# Reading side-chain changes in a minibinder for a helix-turn-helix regulator

Target, a helix-turn-helix transcriptional regulator from the Patescibacteria group, or possibly one domain of it: MQTQLSLGQKIRYARRSLGMSQKELGEMLNLSDKAVSAYEVGRAVPPIETLKDISKFTSKPMSYFINESTKTEQTIAEKIASIEEELRQIKEMLSNQENS

Starting design, an 84-residue minibinder: SLSREEKILLAYRIARRLAKRLGLSVAFAFGTILDVMVLEEGEEEGMSEAEAHFQAEELYNEFREENPEEHEEMMADIRALAAQ

Predicted starting complex, target first:
């Protein structure tokens, strides 16, 4: 089971926990939605000053973004795995409906 | 089979149940479900993970625009969580 998140994934999940679009976070950072997308998929690494702003706007401490295997990172990864498992179970139930 | 719109609405209903049970915002759970759905469908077409996440983001934004009541529900959920 994977318990680590990339820096891009940490940014994506922190943003999403607040319901912000990439465009909305970009506006707060004075960046385009494409720049935010690039950070989230790992095509670019945000400068340290940008990461400090992301930390501020998402209310996640810098340690969440910089350190590997934080308690917060482990909790988030476990919740994502739970979502994935629930989706697998739903797909199995739908596949097993023989009269549908 | 379900249409694309029906699949996305189903994803939203699932997100509501899972968010409540897992202690997550509905918006977080919904976005994660969209990522998984698009990635699984895209693997059959050779789509990269980055392409899948980009498409999932477009679906999330489209859903918010086309479904203002559900969008407000997600925002109210986030406000309630922030007040705790």

The site had two main parts. Near the target's N-terminus lay a polar surface, with R12, Y13, R15 and R16 on a helix and G19 to E24 running through a loop into the next helix. Near the C-terminus, a helix displayed hydrophobic I80, I83 and L87 among charged K79, E84, E86, R88 and K91. Binder helices 1 and 2 lay against this C-terminal helix, while helices 2 and 3 met the polar surface.

All structures and effects described here were computed by a predictive model, not measured. Each round altered the baseline, meaning the best design up to that point.

## 1. E57->D

Binder E57, on helix 3, formed salt bridges with target R12, R15 and R16 and rested against Q22. With aspartate there, the design was predicted to bind better, and it became the baseline.

D57 kept only the R15 bridge, but it packed against target S21 and Q22 and hydrogen-bonded to the Q22 backbone. Binder F54 also gained contact with target D33 and K34. The shorter side chain may have let helix 3 settle more snugly, suggesting that a well-placed charge can outweigh a widely connected one.

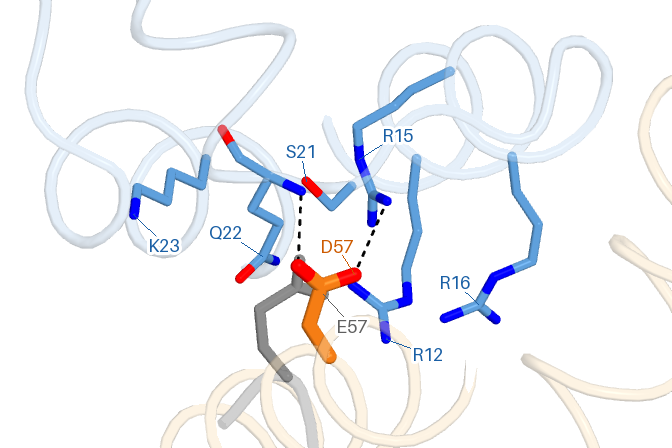
E57->D near target R12, R15, R16, S21 and Q22, with the old side chain gray, the new one orange and target residues blue. Each close-up shows one of several predicted models, with close polar atoms joined by dashes; a bond that most other predictions lack is treated as absent in the text.

## 2. R21->K and D57->M

Binder R21, on helix 1, paired with target E86, while D57 held R15 and the Q22 backbone. Changing both made a far poorer predicted binder, and the baseline stood.

No reliable bound arrangement emerged. Lysine preserves a positive charge whereas methionine removes a negative one, making position 57 the likelier culprit, but this round could not separate the two.

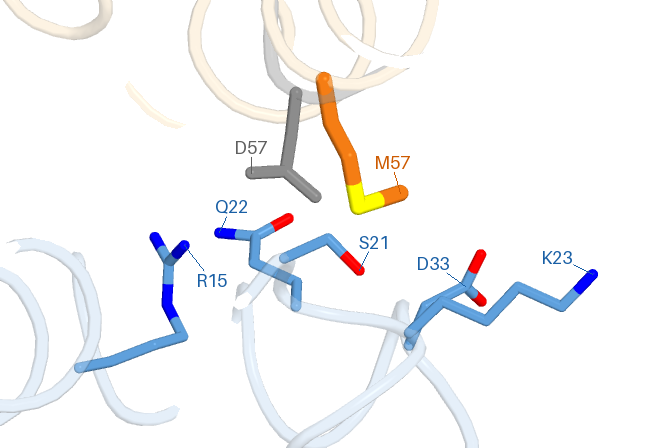
D57->M near target R15, S21 and Q22, with the variant laid onto the earlier design's pose.

## 3. I33->V

On helix 2, binder I33 packed against target I83 and L87. Predicted binding was essentially unchanged by valine, so the substitution was set aside.

V33, one carbon smaller, touched only L87, which binder I14 now reached as well. Small packing losses and gains may have cancelled.

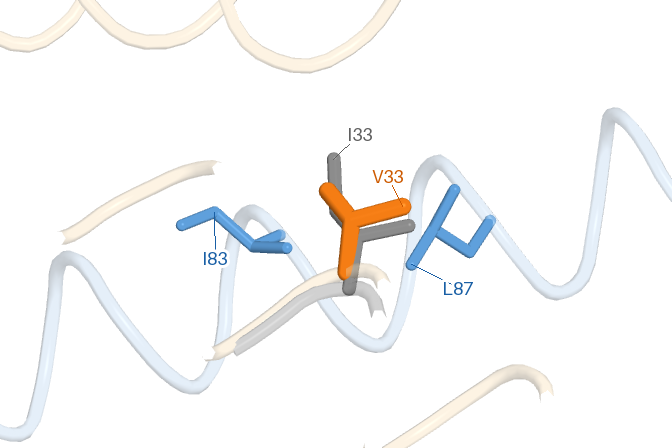
I33->V beside target I83 and L87.

## 4. L18->Y

Binder L18, on helix 1, lay against target I83 and E86. The tyrosine variant ranked lower and was dropped.

Y18 retained these partners and added a hydrogen bond to E86. However, binder I14, L22 and T32 lost their packing with target I90, S82 and I83, respectively. The bulky ring probably eased the helices apart, costing more than the new bond supplied.

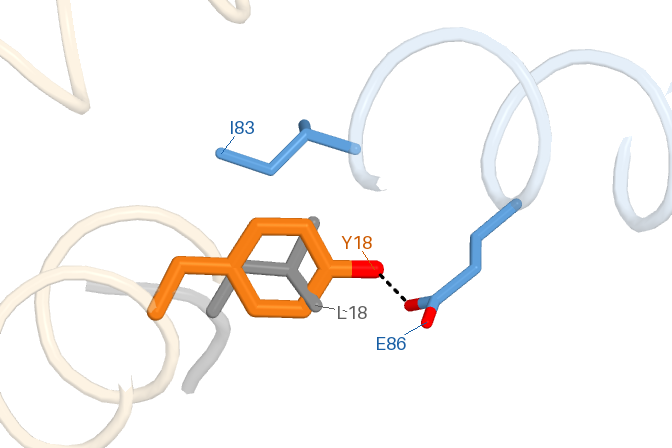
L18->Y beside target I83 and E86.

## 5. L24->D

Binder L24, in the loop between helices 1 and 2, leaned on target K79. The aspartate version was predicted to bind more weakly, and leucine stayed.

D24 made a salt bridge with K79 and a hydrogen bond to target Y13, yet binder L22 lost its backbone hydrogen bond to K79. Lysine has a long nonpolar stem, and leucine's fit against it may have positioned the loop better than a charge pair could.

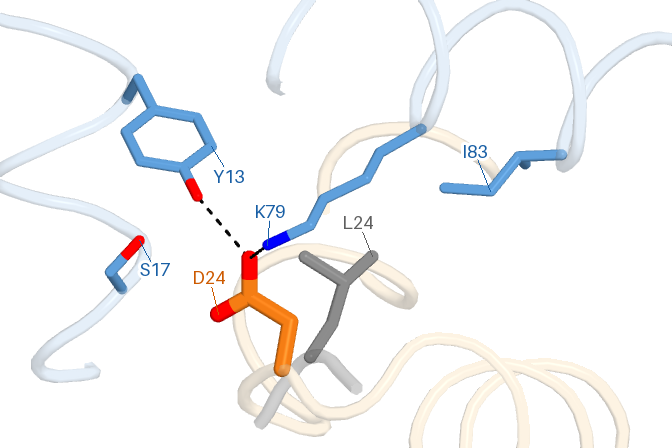
L24->D among target Y13, S17, K79 and I83.

## 6. D57->S

This substitution put serine in place of the binder aspartate that engaged target R15, S21 and Q22. Predicted binding was sharply reduced, so D57 remained.

The variant had no dependable binding pose. Serine is small and polar but uncharged, so the result suggested that compactness alone was not enough beside R15.

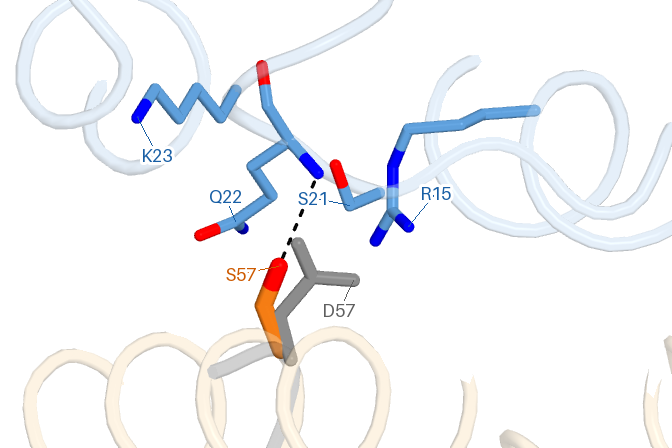
D57->S near target R15, S21, Q22 and K23.

## 7. L10->E and F28->L

Binder L10, on helix 1, only grazed target L94, whereas F28, on helix 2, sat among Y13, R16, S17 and I80. The double variant was predicted to bind far better and became the baseline.

E10 made no lasting target contact, and L28 packed against Y13 and R16. New backbone hydrogen bonds ran from binder G23 to target K79 and from binder G31 to target R16, although some contacts elsewhere disappeared. Removing the ring may have allowed a closer approach, but neither substitution was tested alone, so the gain belongs to the pair.

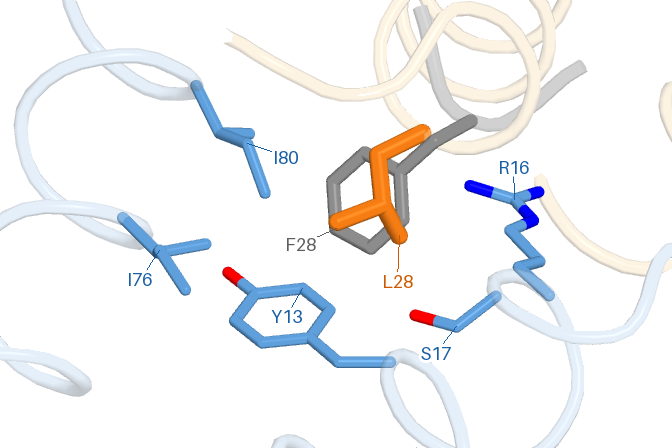
F28->L among target Y13, R16, S17, I76 and I80.

## 8. L28->S

The binder's new L28, resting on target Y13 and R16, was shortened to serine. The design ranked much lower and was discarded.

S28 merely brushed R16 and S17, and binder G23 lost its bond to target K79. Salt bridges gained elsewhere did not compensate. Since phenylalanine and leucine both reached Y13, the position appeared to need a sizeable hydrophobic group.

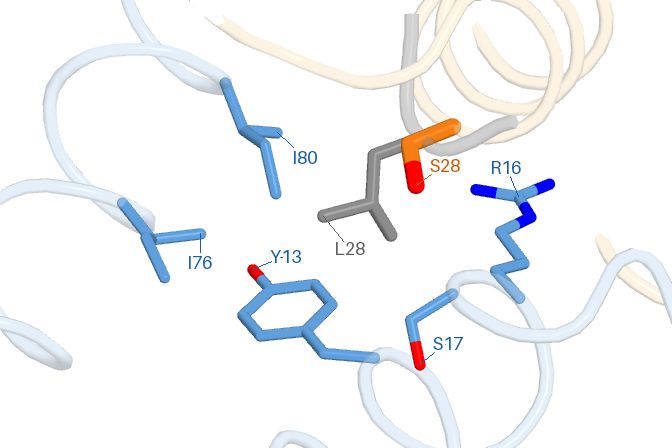
L28->S near target Y13, R16 and S17.

## 9. A56->E

Binder A56, on helix 3, was only in light contact with target R16. Glutamate gave a much poorer predicted binder, and alanine was retained.

E56 did form a salt bridge with R16, while binder A50 came away from target V41. The longer side chain may have displaced helix 3, though these contacts hardly explain so large a drop.

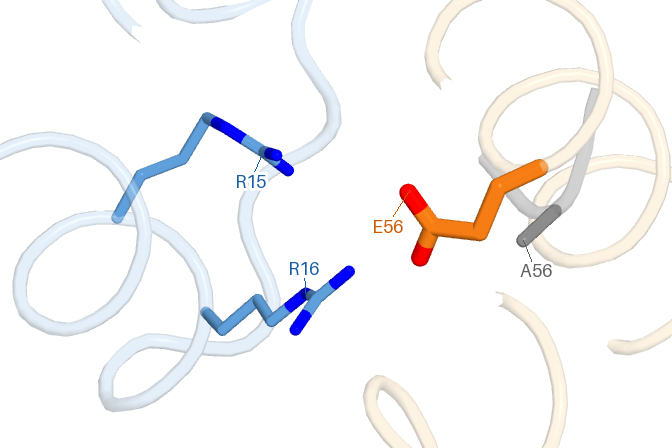
A56->E beside target R15 and R16.

## 10. L39->E

Binder L39, on helix 2, had no consistent partner on the target. With glutamate the design ranked about level with the baseline, which was kept.

E39 paired with target R88, and binder E40 with target K91, while binder G31 lost its bond to target R16. Exposed salt bridges compete with water, which may be why they brought no net benefit.

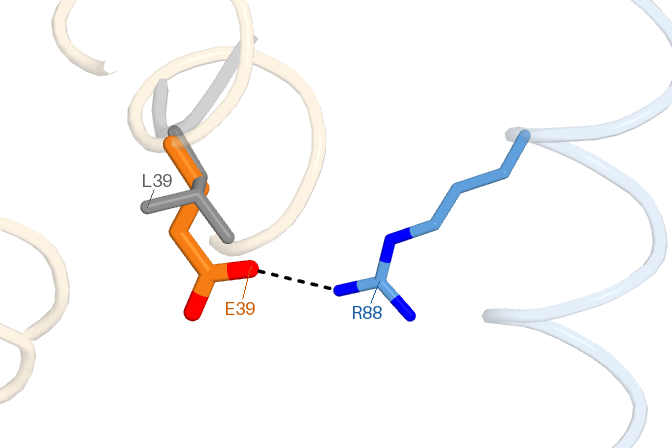
L39->E beside target R88.

## 11. V36->I

Binder V36, also on helix 2, packed against target E84 and L87. Isoleucine left predicted binding about the same and was not adopted.

I36 additionally reached target I83, but the bond between binder G31 and target R16 was lost. There seemed to be room for the extra carbon, though no reward for it.

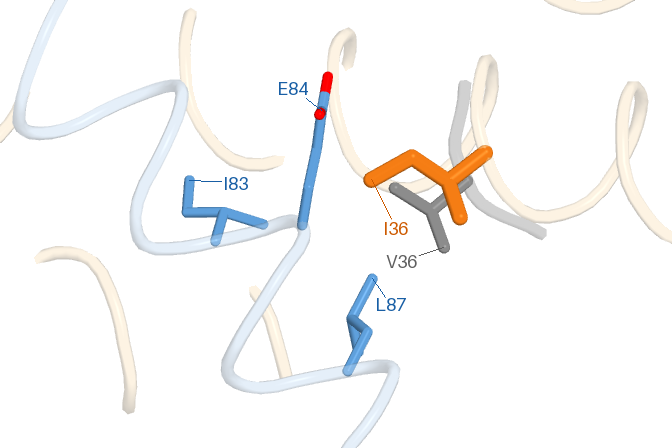
V36->I beside target I83, E84 and L87.

## 12. I33->V

The substitution from round 3 was tried again, now on a baseline carrying E10 and L28, in which binder I33 touched only target L87. This time the design was predicted to bind more tightly, and it became the baseline.

V33 kept the L87 contact. Binder Y60 gained packing against target S21, and binder G31 lost its bond to target R16. The contacts give no clear explanation, but with no I83 contact left to lose, the trimming may have cost less. A substitution's effect can depend on the rest of the design.

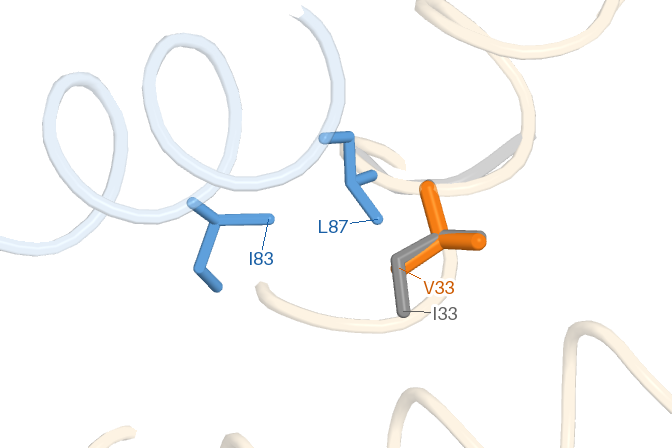
I33->V in the later baseline, beside target I83 and L87.

## 13. L24->Q and G31->Y

Binder L24 packed against target K79, and G31, on helix 2, sat just within reach of target R16. Together, the substitutions greatly reduced predicted binding, and neither was kept.

Q24 still touched K79, while Y31 lay on R16 and hydrogen-bonded to target R15 and the M20 backbone. However, binder G23 lost its bond to K79, and binder T32 left target I80. Either a disturbed loop or a ring wedged into glycine's space could have been responsible.

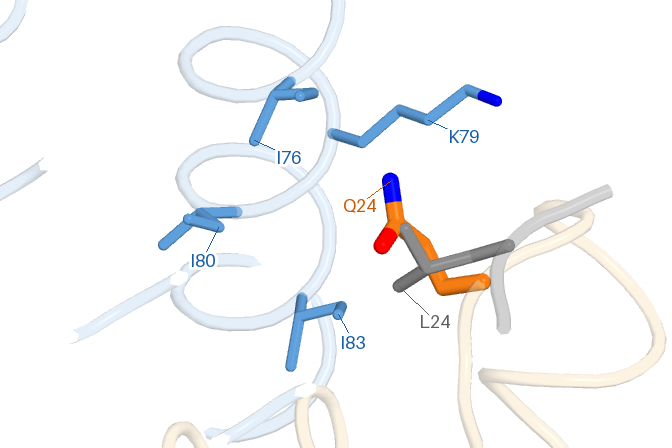
L24->Q near target I76, K79, I80 and I83.

## 14. L24->V

Here binder L24, the neighbor of target K79, was changed alone to a smaller hydrophobic residue. The variant was predicted to bind far worse, leaving the baseline in place.

V24 still contacted K79, but binder G23 lost its backbone bond to that lysine. Aspartate, glutamine and valine had each coincided with the loss of a backbone bond to K79. Leucine's particular shape, beyond simple hydrophobicity, probably held the loop in register.

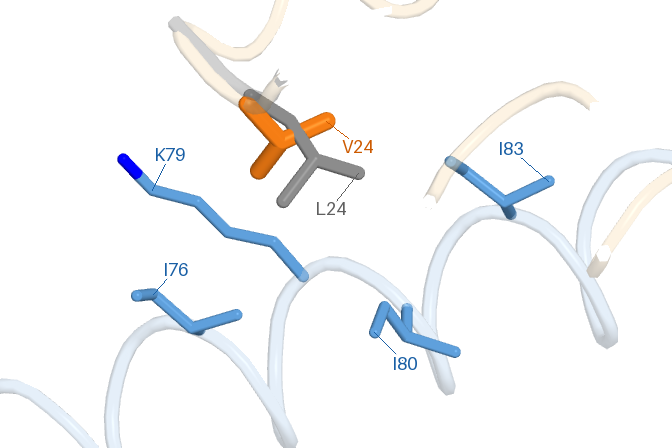
L24->V near target I76, K79, I80 and I83.

## 15. T32->D

Binder T32, on helix 2, nestled against target I80, I83 and E84. Aspartate made a poorer predicted binder and was rejected.

D32 lost the I83 contact and brought its negative charge close to E84. Repulsion, together with the cost of placing a carboxylate beside hydrophobic residues, was the likely reason.

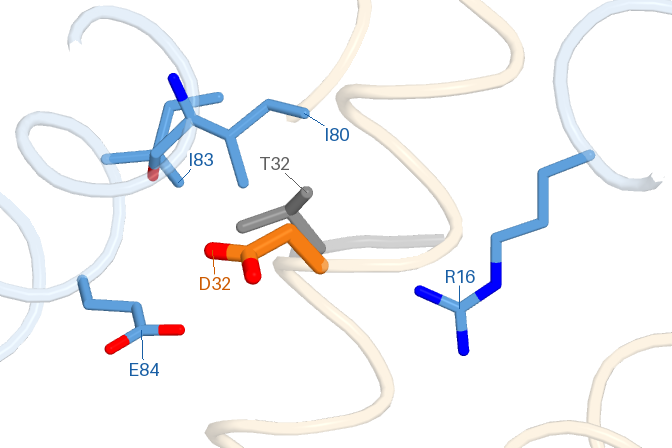
T32->D beside target I80, I83 and E84.

## 16. D57->H

Histidine replaced binder D57, the partner of target R15, S21 and Q22. This design ranked far below the baseline and went no further.

The prediction settled on no trustworthy complex. Histidine can form hydrogen bonds, but it is bulkier and offers R15 no negative charge. Like serine and methionine, it presumably could not anchor helix 3.

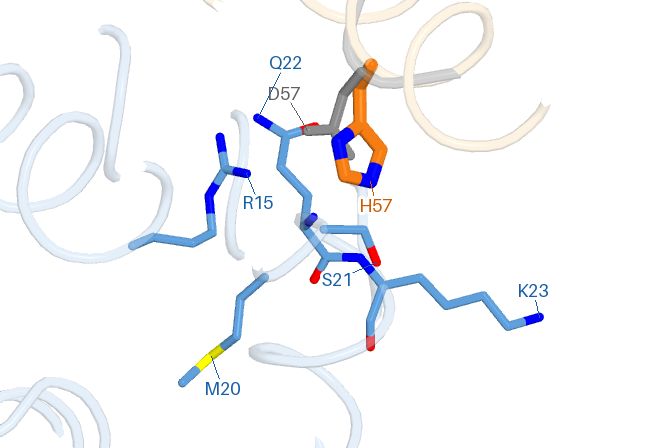
D57->H near target R15, S21 and Q22, with the variant laid onto the earlier design's pose.

## 17. A56->E and D57->N

Binder A56 skimmed target R16, and its neighbor D57 bridged to R15 while contacting S21 and Q22. The combination was predicted to bind much more weakly, so both original residues stayed.

N57 preserved the S21 and Q22 contacts, including the backbone hydrogen bond, but not the salt bridge. E56 again paired with R16, and binder A50 again left target V41. Because A56->E alone had been very damaging in round 9, asparagine's own cost remained unknown.

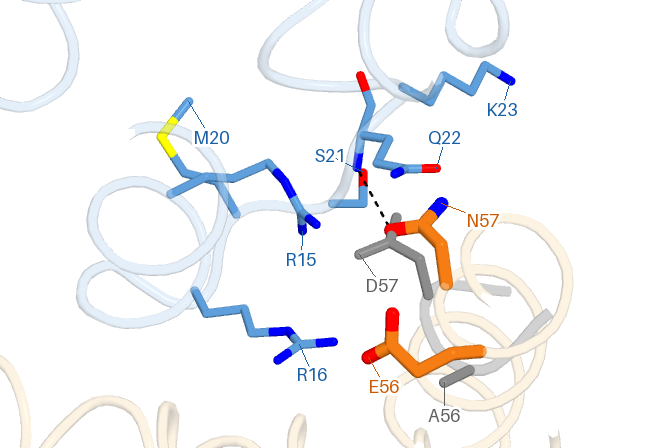
A56->E and D57->N near target R15, R16, S21 and Q22.

## 18. E40->K

Binder E40, on helix 2, rested against target K91. Despite the charge reversal, predicted binding was effectively unchanged, and the baseline was retained.

K40 made only glancing contact with target M93 and L94. At this edge of the interface, a flexible side chain could probably turn away from K91 at little cost.

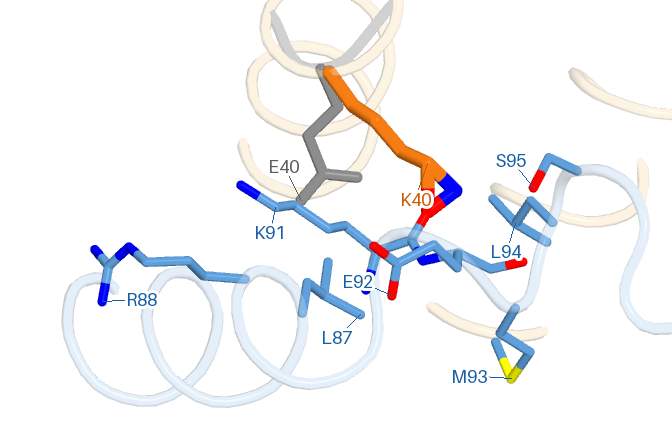
E40->K near target K91, M93 and L94.

## 19. T32->K

Binder T32, lying against target I80, I83 and E84, was replaced by lysine. The variant ranked alongside the baseline and did not displace it.

K32 packed against I80 and I83 but formed no salt bridge with E84. Its nonpolar stem probably stood in for threonine's packing, while avoiding the repulsion that aspartate had introduced.

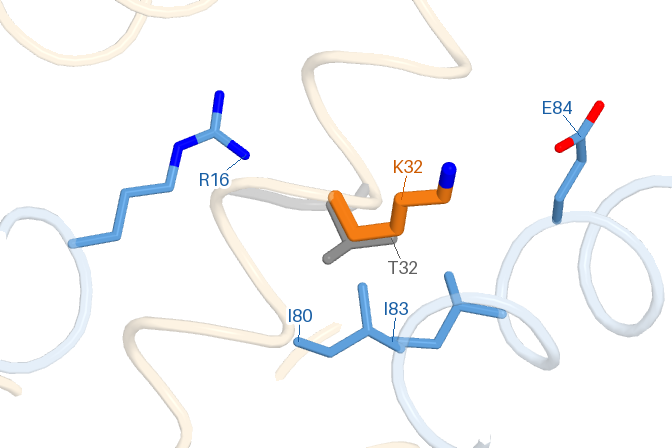
T32->K beside target I80, I83 and E84.

## The resulting design

The best design overall came from round 12 and carried L10->E, F28->L, I33->V and E57->D. It was a far better predicted binder than the starting design, and its interface was modelled with confidence.

Final sequence: SLSREEKILEAYRIARRLAKRLGLSVALAFGTVLDVMVLEEGEEEGMSEAEAHFQADELYNEFREENPEEHEEMMADIRALAAQ

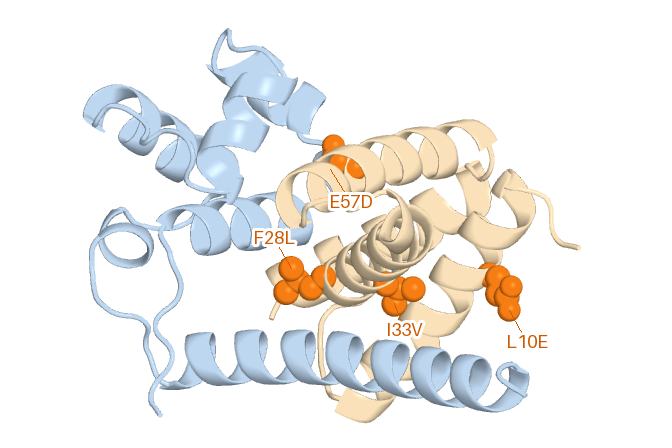
The whole final complex, with the target pale blue, the binder pale orange and the side chains that differ from the start as orange spheres.

## What this target wants from a binder

On the polar surface, the predictions favored a short acidic side chain at binder position 57, placed to meet both target R15 and the Q22 backbone. Glutamate was workable, but every design lacking a negative charge there ranked far lower. Alanine was preferred to glutamate at position 56. Position 28 appeared to need a hydrophobic group against target Y13, with leucine present in the best design.

Along the target's C-terminal helix, the predictions favored closely fitting nonpolar residues: binder L18 against I83, V33 and V36 against L87, and especially L24 against K79, where it seemed to support the loop's backbone hydrogen bonds. Position 32 accepted threonine or lysine, while positions 39 and 40 tolerated changes of charge.

The predictions argued against a bulky ring at position 18, a tiny polar residue at 28, an acid at 32 beside target E84, and each replacement tried for L24. Added salt bridges or hydrogen bonds did not improve predicted binding when they came at the expense of the surrounding fit.